Student: The target is a KTSC domain-containing protein from Rhodococcus: MHLTPIRSRNVRAVGYHPGSRTLAVAFHSGGTYEYYDVAQVLFDELTNSVPRPWTRVGAAVKRHGCAPIRASLR

The starting binder is an antibody Fv: VH: QVQLVQSGPEVKKPGASVKVSCKASGYTITDHATSWVRQAPGQGLEWLGWIDAKIGDTNYAQKFQGRVTMTTDTSTSTASMELRSLRSDDTAVYYCARNGPEDDDDPKTANRNYFDPWGQGTLVTVSS VL: DIQMTQSPVSLSASVGDRVTITCRASQSIYKFLNWYQQKPGRAPKLLIYYASNLQTGGPSRFSGRGSETEFSLTISSLQPEDFATYYCQQALRSPLTFGQGTKLEIK

The predicted pose of the binder on its target:
């Protein structure tokens, strides 16, 4: 999964796999998490360059089950 | 109080369709996803899917993909589930349930895939 | 799919007993595990979410613990109204799956 940098105080980068509906979020504080069963519209909101992406949709993302991954931006 | 009230029991023949409705009160239906869960007589619980009306998202269990449609009418605060191509093993009590709230103080994780409250259930009987 | 296995399938106990019901996941679900109580002819009722959080208004005699693959629900002092069927449910990813249930009966 490819991670795209975004402008956010909390989030360094995000990625999305439409087939599995899996959103990856890399945090500035460290750690990368996969969120499961996530609608594509949430990824689009994180990447549309509208200010405060995590403030706008972070709560909706966080309600999903998630797992830490050993991801890096590679 | 937060409450989900479902439509009455249904008797159907194999091959037919059924639509169960679920009226929400005491909360704004678009603030929560709504799930559907069924229980065959004497059996356990089986999740069919959810609908999140705010973001226009449906998530169906693969077993029901292609046979189920979930919708929400926000003007009447009503969620509906339609199950098509009914078989005798679709005989069950069908529940709607509210998924947990969207917001949480945890910076990274919050579990909202729990169900509270549940509707009273709708018995759907499929017999030849 | 993540399979949830409960133990025991049924259990007889007396009022005042300490009762523990277990739930095992086929793979790690971290703490994404919920517990429900269901009485005959009634809808399930949420008891515990995220492995250990008691639902608001729930009786303090119920507690949950565990993580990864092994979870338990404990009733510290069984009351007459606790005779019911209990279900665990994994909340990590779809399909959201339930254990087969544990029927708790009066001895």
């Amino acid at each position: 999964m490819h991670l795209t940098p975004i402008r956010s105080r909390n989030v360094r980068a995000v990625g999305y796999h439409p087939g599995s509906r899996t959103l990856a979020v890399a945090f500035h504080s460290g750690g990368t998490y996969e969120y499961y069963d996530v609608a594509q519209v949430l990824f689009d909101e994180l990447t549309n360059s509208v200010p405060r992406p995590w403030t706008r949709v972070g709560a909706a993302v966080k309600r999903h089950g998630c797992a830490p991954i050993r991801a890096s931006l590679r | 109080q937060v409450q989900l009230v479902q439509s009455g029991p249904e008797v159907k023949k194999p091959g037919a369709s059924v639509k169960v409705s679920c009226k929400a009160s005491g909360y704004t239906i678009t603030d929560h996803a709504t799930s559907w869960v069924r229980q065959a007589p004497g059996q356990g619980l089986e999740w069919l899917g959810w609908i999140d009306a705010k973001i226009g998202d449906t998530n169906y269990a693969q077993k029901f993909q292609g046979r189920v449609t979930m919708t929400t009418d926000t003007s009447t605060s009503t969620a509906s589930m339609e199950l098509r191509s009914l078989r005798s093993d679709d005989t069950a009590v069908y529940y709607c349930a509210r998924n947990g709230p969207e917001d949480d103080d945890d910076p990274k994780t919050a579990n909202r895939n729990y169900f509270d409250p549940w509707g009273q259930g709708t018995l759907v009987t499929v017999s030849s | 799919d993540i399979q949830m296995t409960q133990s025991p399938v049924s259990l007889s106990a007396s009022v005042g007993d300490r009762v523990t019901i277990t739930c095992r996941a086929s793979q790690s679900i971290y703490k994404f595990l919920n517990w429900y109580q269901q009485k005959p002819g009634r809808a399930p009722k949420l008891l515990i979410y995220y492995a250990s959080n008691l639902q608001t208004g729930g009786p303090s005699r119920f507690s949950g613990r565990g993580s990864e693959t092994e979870f338990s629900l404990t009733i510290s002092s069984l009351q007459p109204e606790d005779f019911a069927t209990y279900y665990c449910q994994q909340a990590l990813r779809s399909p959201l799956t339930f254990g087969q249930g544990t029927k708790l009966e009066i001895k």

How does it sit on the target?

Tutor: Every structure and binding effect here is computed, not measured. HC and LC mark the binder's heavy and light chains, each numbered sequentially rather than by an antibody scheme.

In CDR-H2, HC D52 and HC D57 form salt bridges with target R63 and R21, respectively. In CDR-H3, HC K108 lies against target F27 and Y33. The light chain covers target Y36, D37 and the stretch from G65 to P68.

Student: Could HC P107L with LC R93S strengthen binding?

Tutor: No, predicted binding falls sharply. HC P107 in CDR-H3 only grazes target F27, W54 and K62, while LC R93 in CDR-L3 rests on target Y36. The variant cannot be placed reliably. Proline may help shape the loop, but either mutation could be responsible.

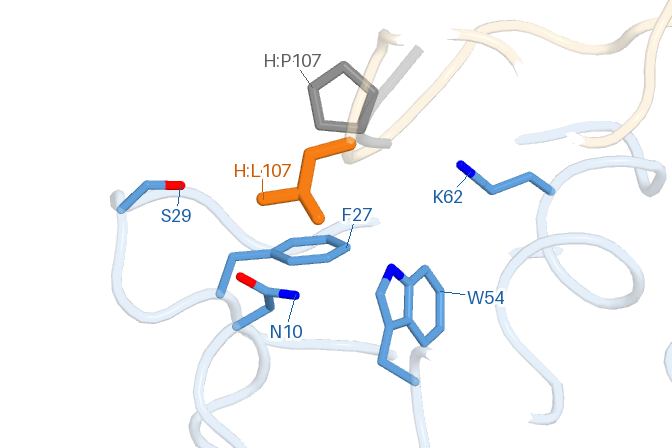
HC P107L near target F27, W54 and K62, with the old side chain gray, the new one orange and the target blue. These views use one predicted model apiece and draw its polar contacts as dashes; a bond that most other predictions lack is treated as absent in the text.

Student: Up, down or flat: where do HC D103W and HC N113T take binding?

Tutor: Far down, in the prediction. Both sit in CDR-H3, where HC D103 meets target A59 and HC N113 brushes target R63 and G65. No dependable pose emerges, so crowding of the target helix by tryptophan is only a guess.

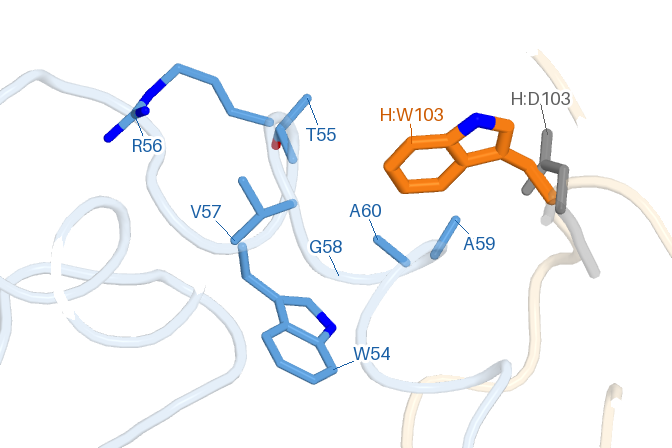
HC D103W beside target residues W54 to A60.

Student: Does HC A110V with LC L92F outperform the starting design?

Tutor: No, it is predicted to do far worse. HC A110 hydrogen-bonds backbone to backbone with target K62, and LC L92 nestles against target Y36, G65 and C66. Such close quarters may not accept larger side chains, though the variant's placement is too uncertain to tell.

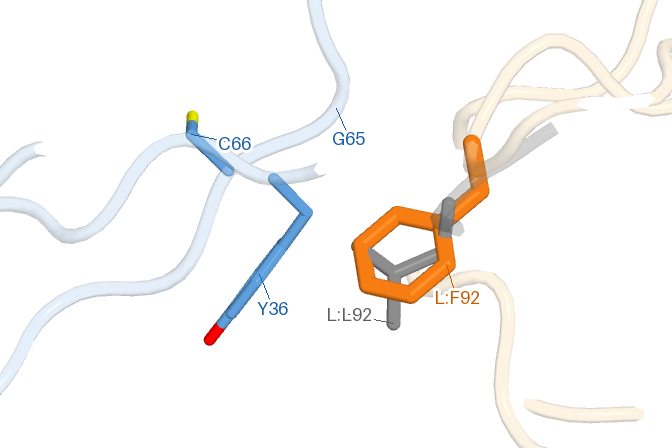
LC L92F with target Y36, G65 and C66.

Student: Is the effect of LC F32H with LC L92M positive, negative or null?

Tutor: Strongly negative, as modelled. Both original residues lay nonpolar surface over target G65 and C66. A more polar histidine and a more flexible methionine may fit that patch poorly, but there is no trustworthy pose to inspect.

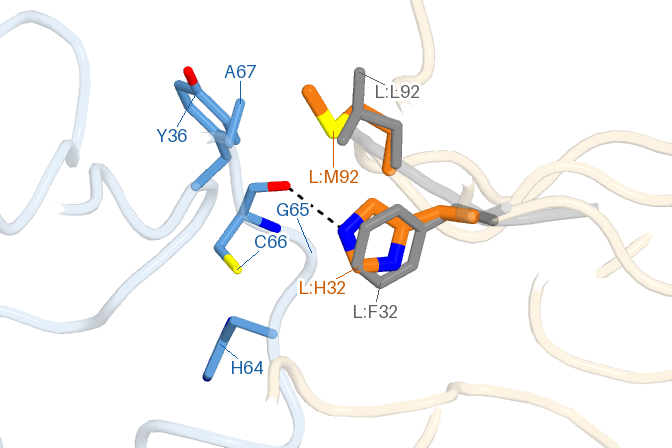
LC L92M and LC F32H around target Y36, G65 and C66.

Student: Could HC P101L with LC Y30F boost binding?

Tutor: No, predicted binding stays level, so the starting design remains. HC L101 leans on target R63, which proline only skims. In CDR-L1, LC F30 keeps tyrosine's contacts with target A67 and P68, suggesting that the hydroxyl adds little.

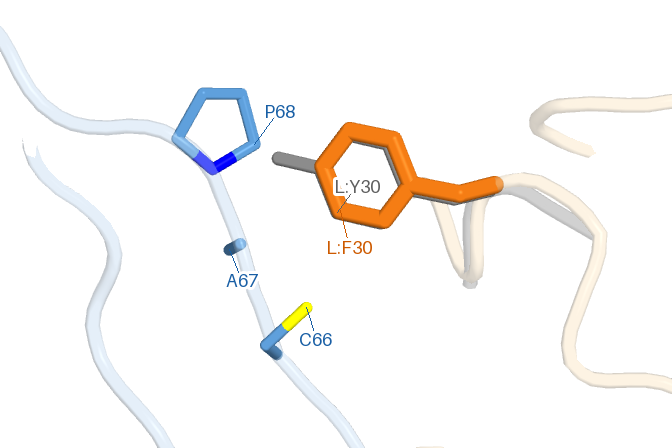
LC Y30F beside target A67 and P68.

Student: Up, down or flat for HC T109Q with LC Y30R?

Tutor: Up, by prediction, and both carry forward. LC R30 still covers target A67 and P68 and adds a hydrogen bond to the target C66 backbone. HC Q109 touches target C66 as threonine does, while HC R112 loses its backbone bond to target R63. The new bond plausibly helps, though this round cannot separate the mutations.

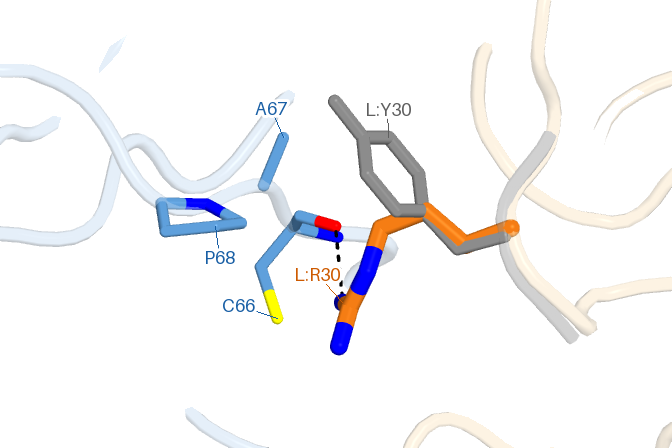
LC Y30R with target C66, A67 and P68.

Student: Does adding HC D104E and LC R30K beat the best design so far?

Tutor: No, computed binding is far weaker. HC 104 hardly reaches target K62 in either form. LC K30 keeps the packing but loses the bond to target C66, although HC R112 regains its own bond. Positive charge alone apparently cannot replace arginine's longer reach and spread of hydrogen-bond donors.

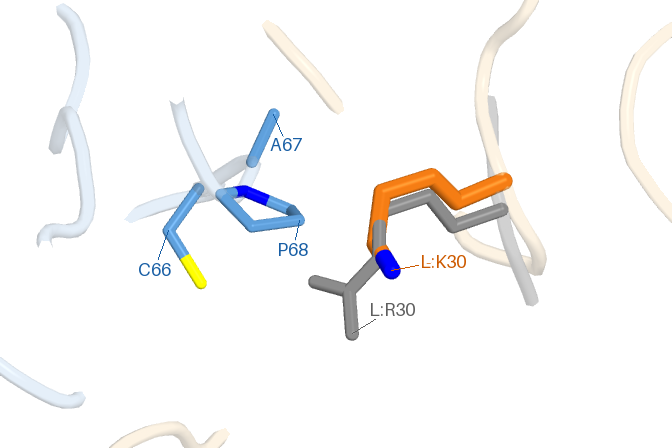
LC R30K with target C66, A67 and P68.

Student: Is HC N59K with HC D103Y positive, negative or null for affinity?

Tutor: Negative, with a large predicted loss. HC N59 in CDR-H2 lightly touches target R21 and D37, and lysine puts a positive charge near that arginine, probably repelling it. HC Y103 trades a faint contact with target K62 for no lasting contact.

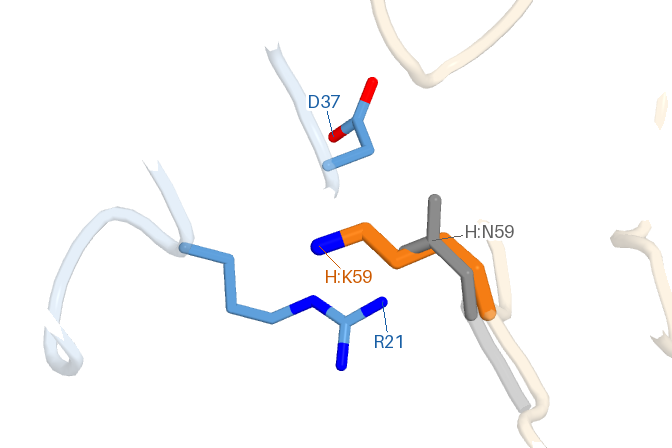
HC N59K near target R21 and D37.

Student: Could HC D106L with LC R93S improve binding?

Tutor: No, a steep drop is predicted, with no reliable pose. HC D106 bonds through its backbone to target K62, and LC R93 lies on target Y36. Both rounds containing LC R93S fare badly, which casts suspicion on it without isolating it.

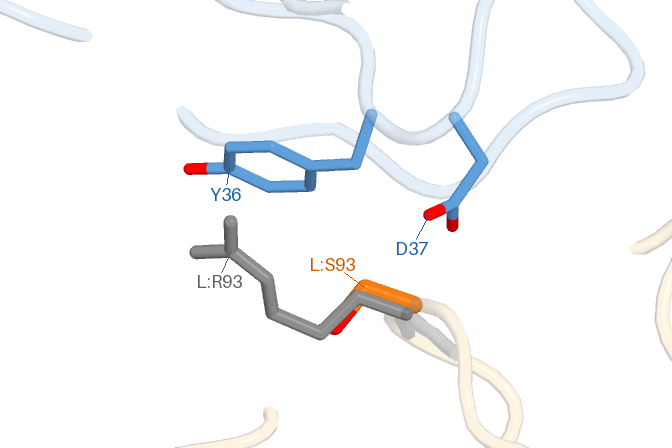
LC R93S laid onto the earlier design's pose, near target Y36 and D37.

Student: Which way does binding move with HC D106N and HC K108Y?

Tutor: Far down, as computed. Besides lying along target F27 and Y33, HC K108 hydrogen-bonds to target S29 and the G30 backbone, and through its own backbone to target Y35. Tyrosine probably cannot mimic that slender stem and charged tip. With the pose uncertain, the fate of HC 106's bond to target K62 is unknown.

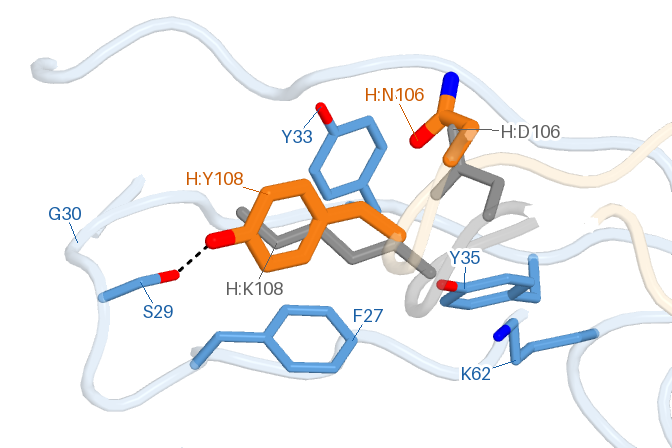
HC K108Y and HC D106N among target F27, S29, Y33 and K62.

Student: Does HC K108Y paired with HC E102L outperform the best design so far?

Tutor: No, it is expected to bind far less well, and it finds no convincing placement. HC E102 sits against target A59 and R63, so leucine removes an acid beside a positive charge. Losing the lysine is the common thread with the previous round.

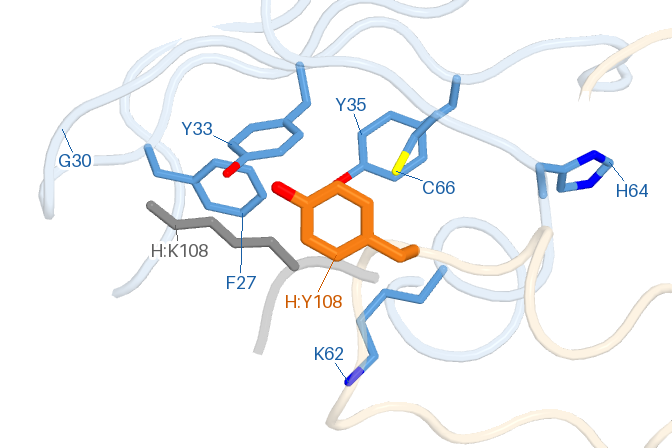
HC K108Y laid onto the earlier design's pose, near target F27, Y33 and Y35.

Student: Positive, negative or null for HC D57Y with LC A91T?

Tutor: Positive in the prediction, and both are kept. HC Y57 gives up the salt bridge to target R21 but spreads over target A39, V41, L42 and H64, hydrogen-bonding to H64 and the A39 backbone. It takes over target V41 and L42 from HC I55. LC 91 only grazes target G65 either way, so the ring's fit to this largely nonpolar patch seems the likelier cause.

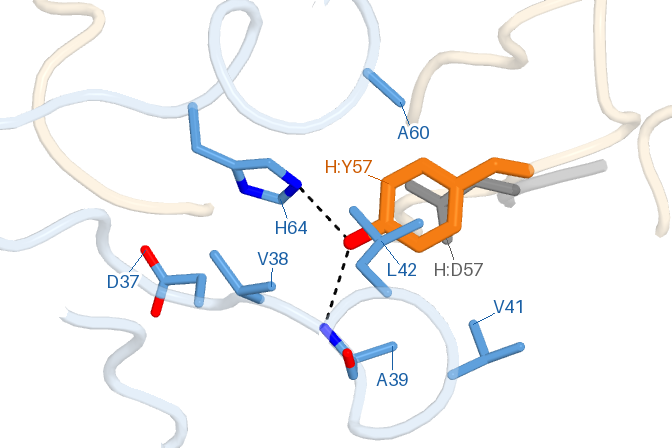
HC D57Y near target A39, V41, L42 and H64, with the old binder laid onto the new pose.

Student: Could HC I55N with LC F32W tighten binding?

Tutor: No, predicted binding weakens. HC 55 stays marginal, losing faint contacts with target L42 and V57. LC W32 covers target C66 as well as G65, and contacts appear elsewhere too, so the contacts do not explain the decline.

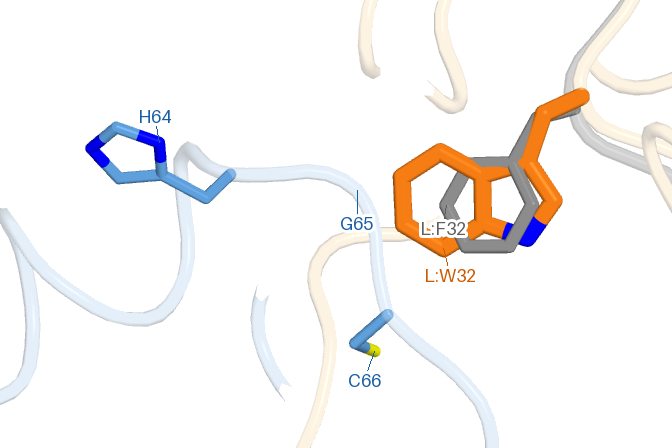
LC F32W beside target H64, G65 and C66.

Student: Up, down or flat with HC E102D and LC S94K?

Tutor: Up, as modelled, and both carry forward. The shorter HC D102 keeps the salt bridge to target R63 and the contact with A59, but no longer lies against R63. LC K94 preserves serine's backbone bond and packing with target D37, while approaching the like charge of target R21. Nothing here clearly accounts for the gain.

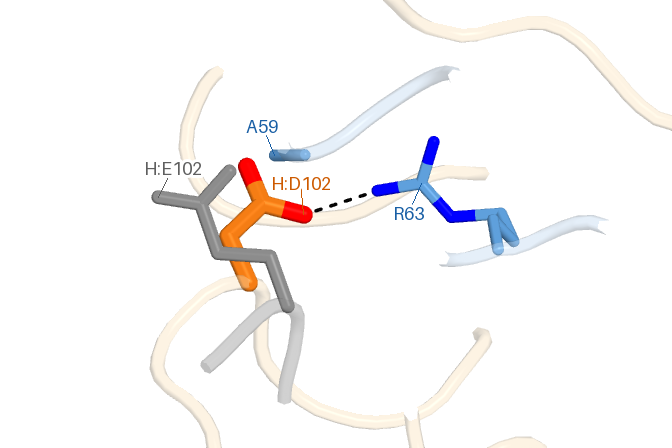
HC E102D with target A59 and R63.

Student: Is HC Y57I with HC N113Q better than the best design so far?

Tutor: No, it is predicted to underperform. HC I57 still touches target V41 and L42 but loses A39 and H64, including both hydrogen bonds. HC Q113 keeps its bond to the target R63 backbone and adds packing there, as HC W50 loses its own. Nonpolar contact alone seems insufficient at HC 57.

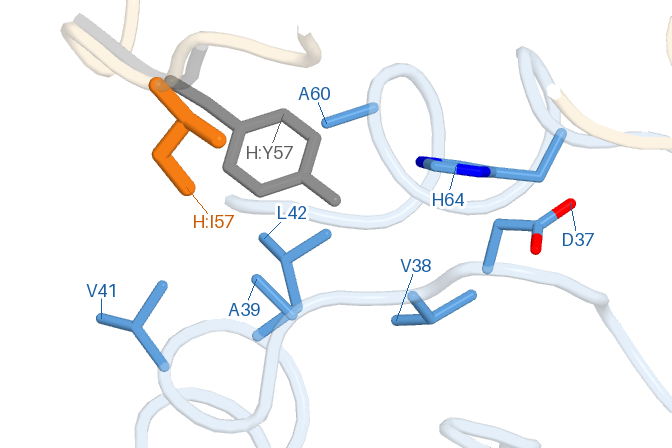
HC Y57I near target A39, V41, L42 and H64.

Student: Is the effect of LC R30N with LC K94S positive, negative or null?

Tutor: Negative, by prediction. LC N30, probably too short, loses target C66 and A67, whereas LC S94 retains the contacts with target D37. HC K108 also lets go of target F27, S29 and G30, so the cost may extend beyond the mutated sites.

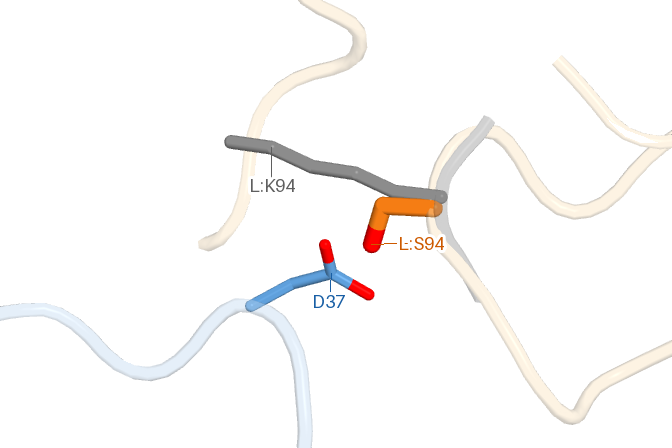
LC K94S beside target D37.

Student: Which design comes out best overall?

Tutor: The one carrying HC D57Y, E102D and T109Q with LC Y30R, A91T and S94K: VH: QVQLVQSGPEVKKPGASVKVSCKASGYTITDHATSWVRQAPGQGLEWLGWIDAKIGYTNYAQKFQGRVTMTTDTSTSTASMELRSLRSDDTAVYYCARNGPDDDDDPKQANRNYFDPWGQGTLVTVSS VL: DIQMTQSPVSLSASVGDRVTITCRASQSIRKFLNWYQQKPGRAPKLLIYYASNLQTGGPSRFSGRGSETEFSLTISSLQPEDFATYYCQQTLRKPLTFGQGTKLEIK

It is predicted to bind far better than the start, with a confidently modelled interface.

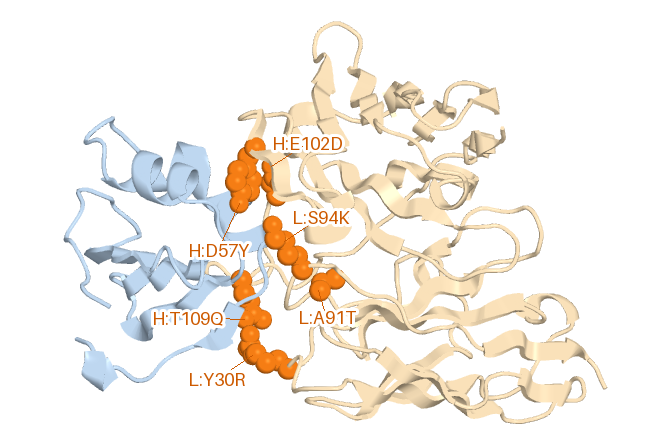
The final complex, with the target pale blue, the binder pale orange and side chains that differ from the start as orange spheres.

Student: What does this target want from a binder?

Tutor: The predictions favor side chains that pack and hydrogen-bond at once: tyrosine at HC 57 for target A39, V41, L42 and H64, lysine at HC 108 for target F27, S29, G30 and Y33, and arginine at LC 30 for target C66 and A67. Acids at HC 52 and 102 pair with target R63, and another at HC 104 with target K62. LC F32, L92 and R93 cover target Y36, G65 and C66.

They disfavor replacing those three anchors, adding bulk at HC 103 or 110, placing lysine at HC 59, and reshaping that light-chain patch. Since the mutations come in pairs, each single-position preference remains an inference.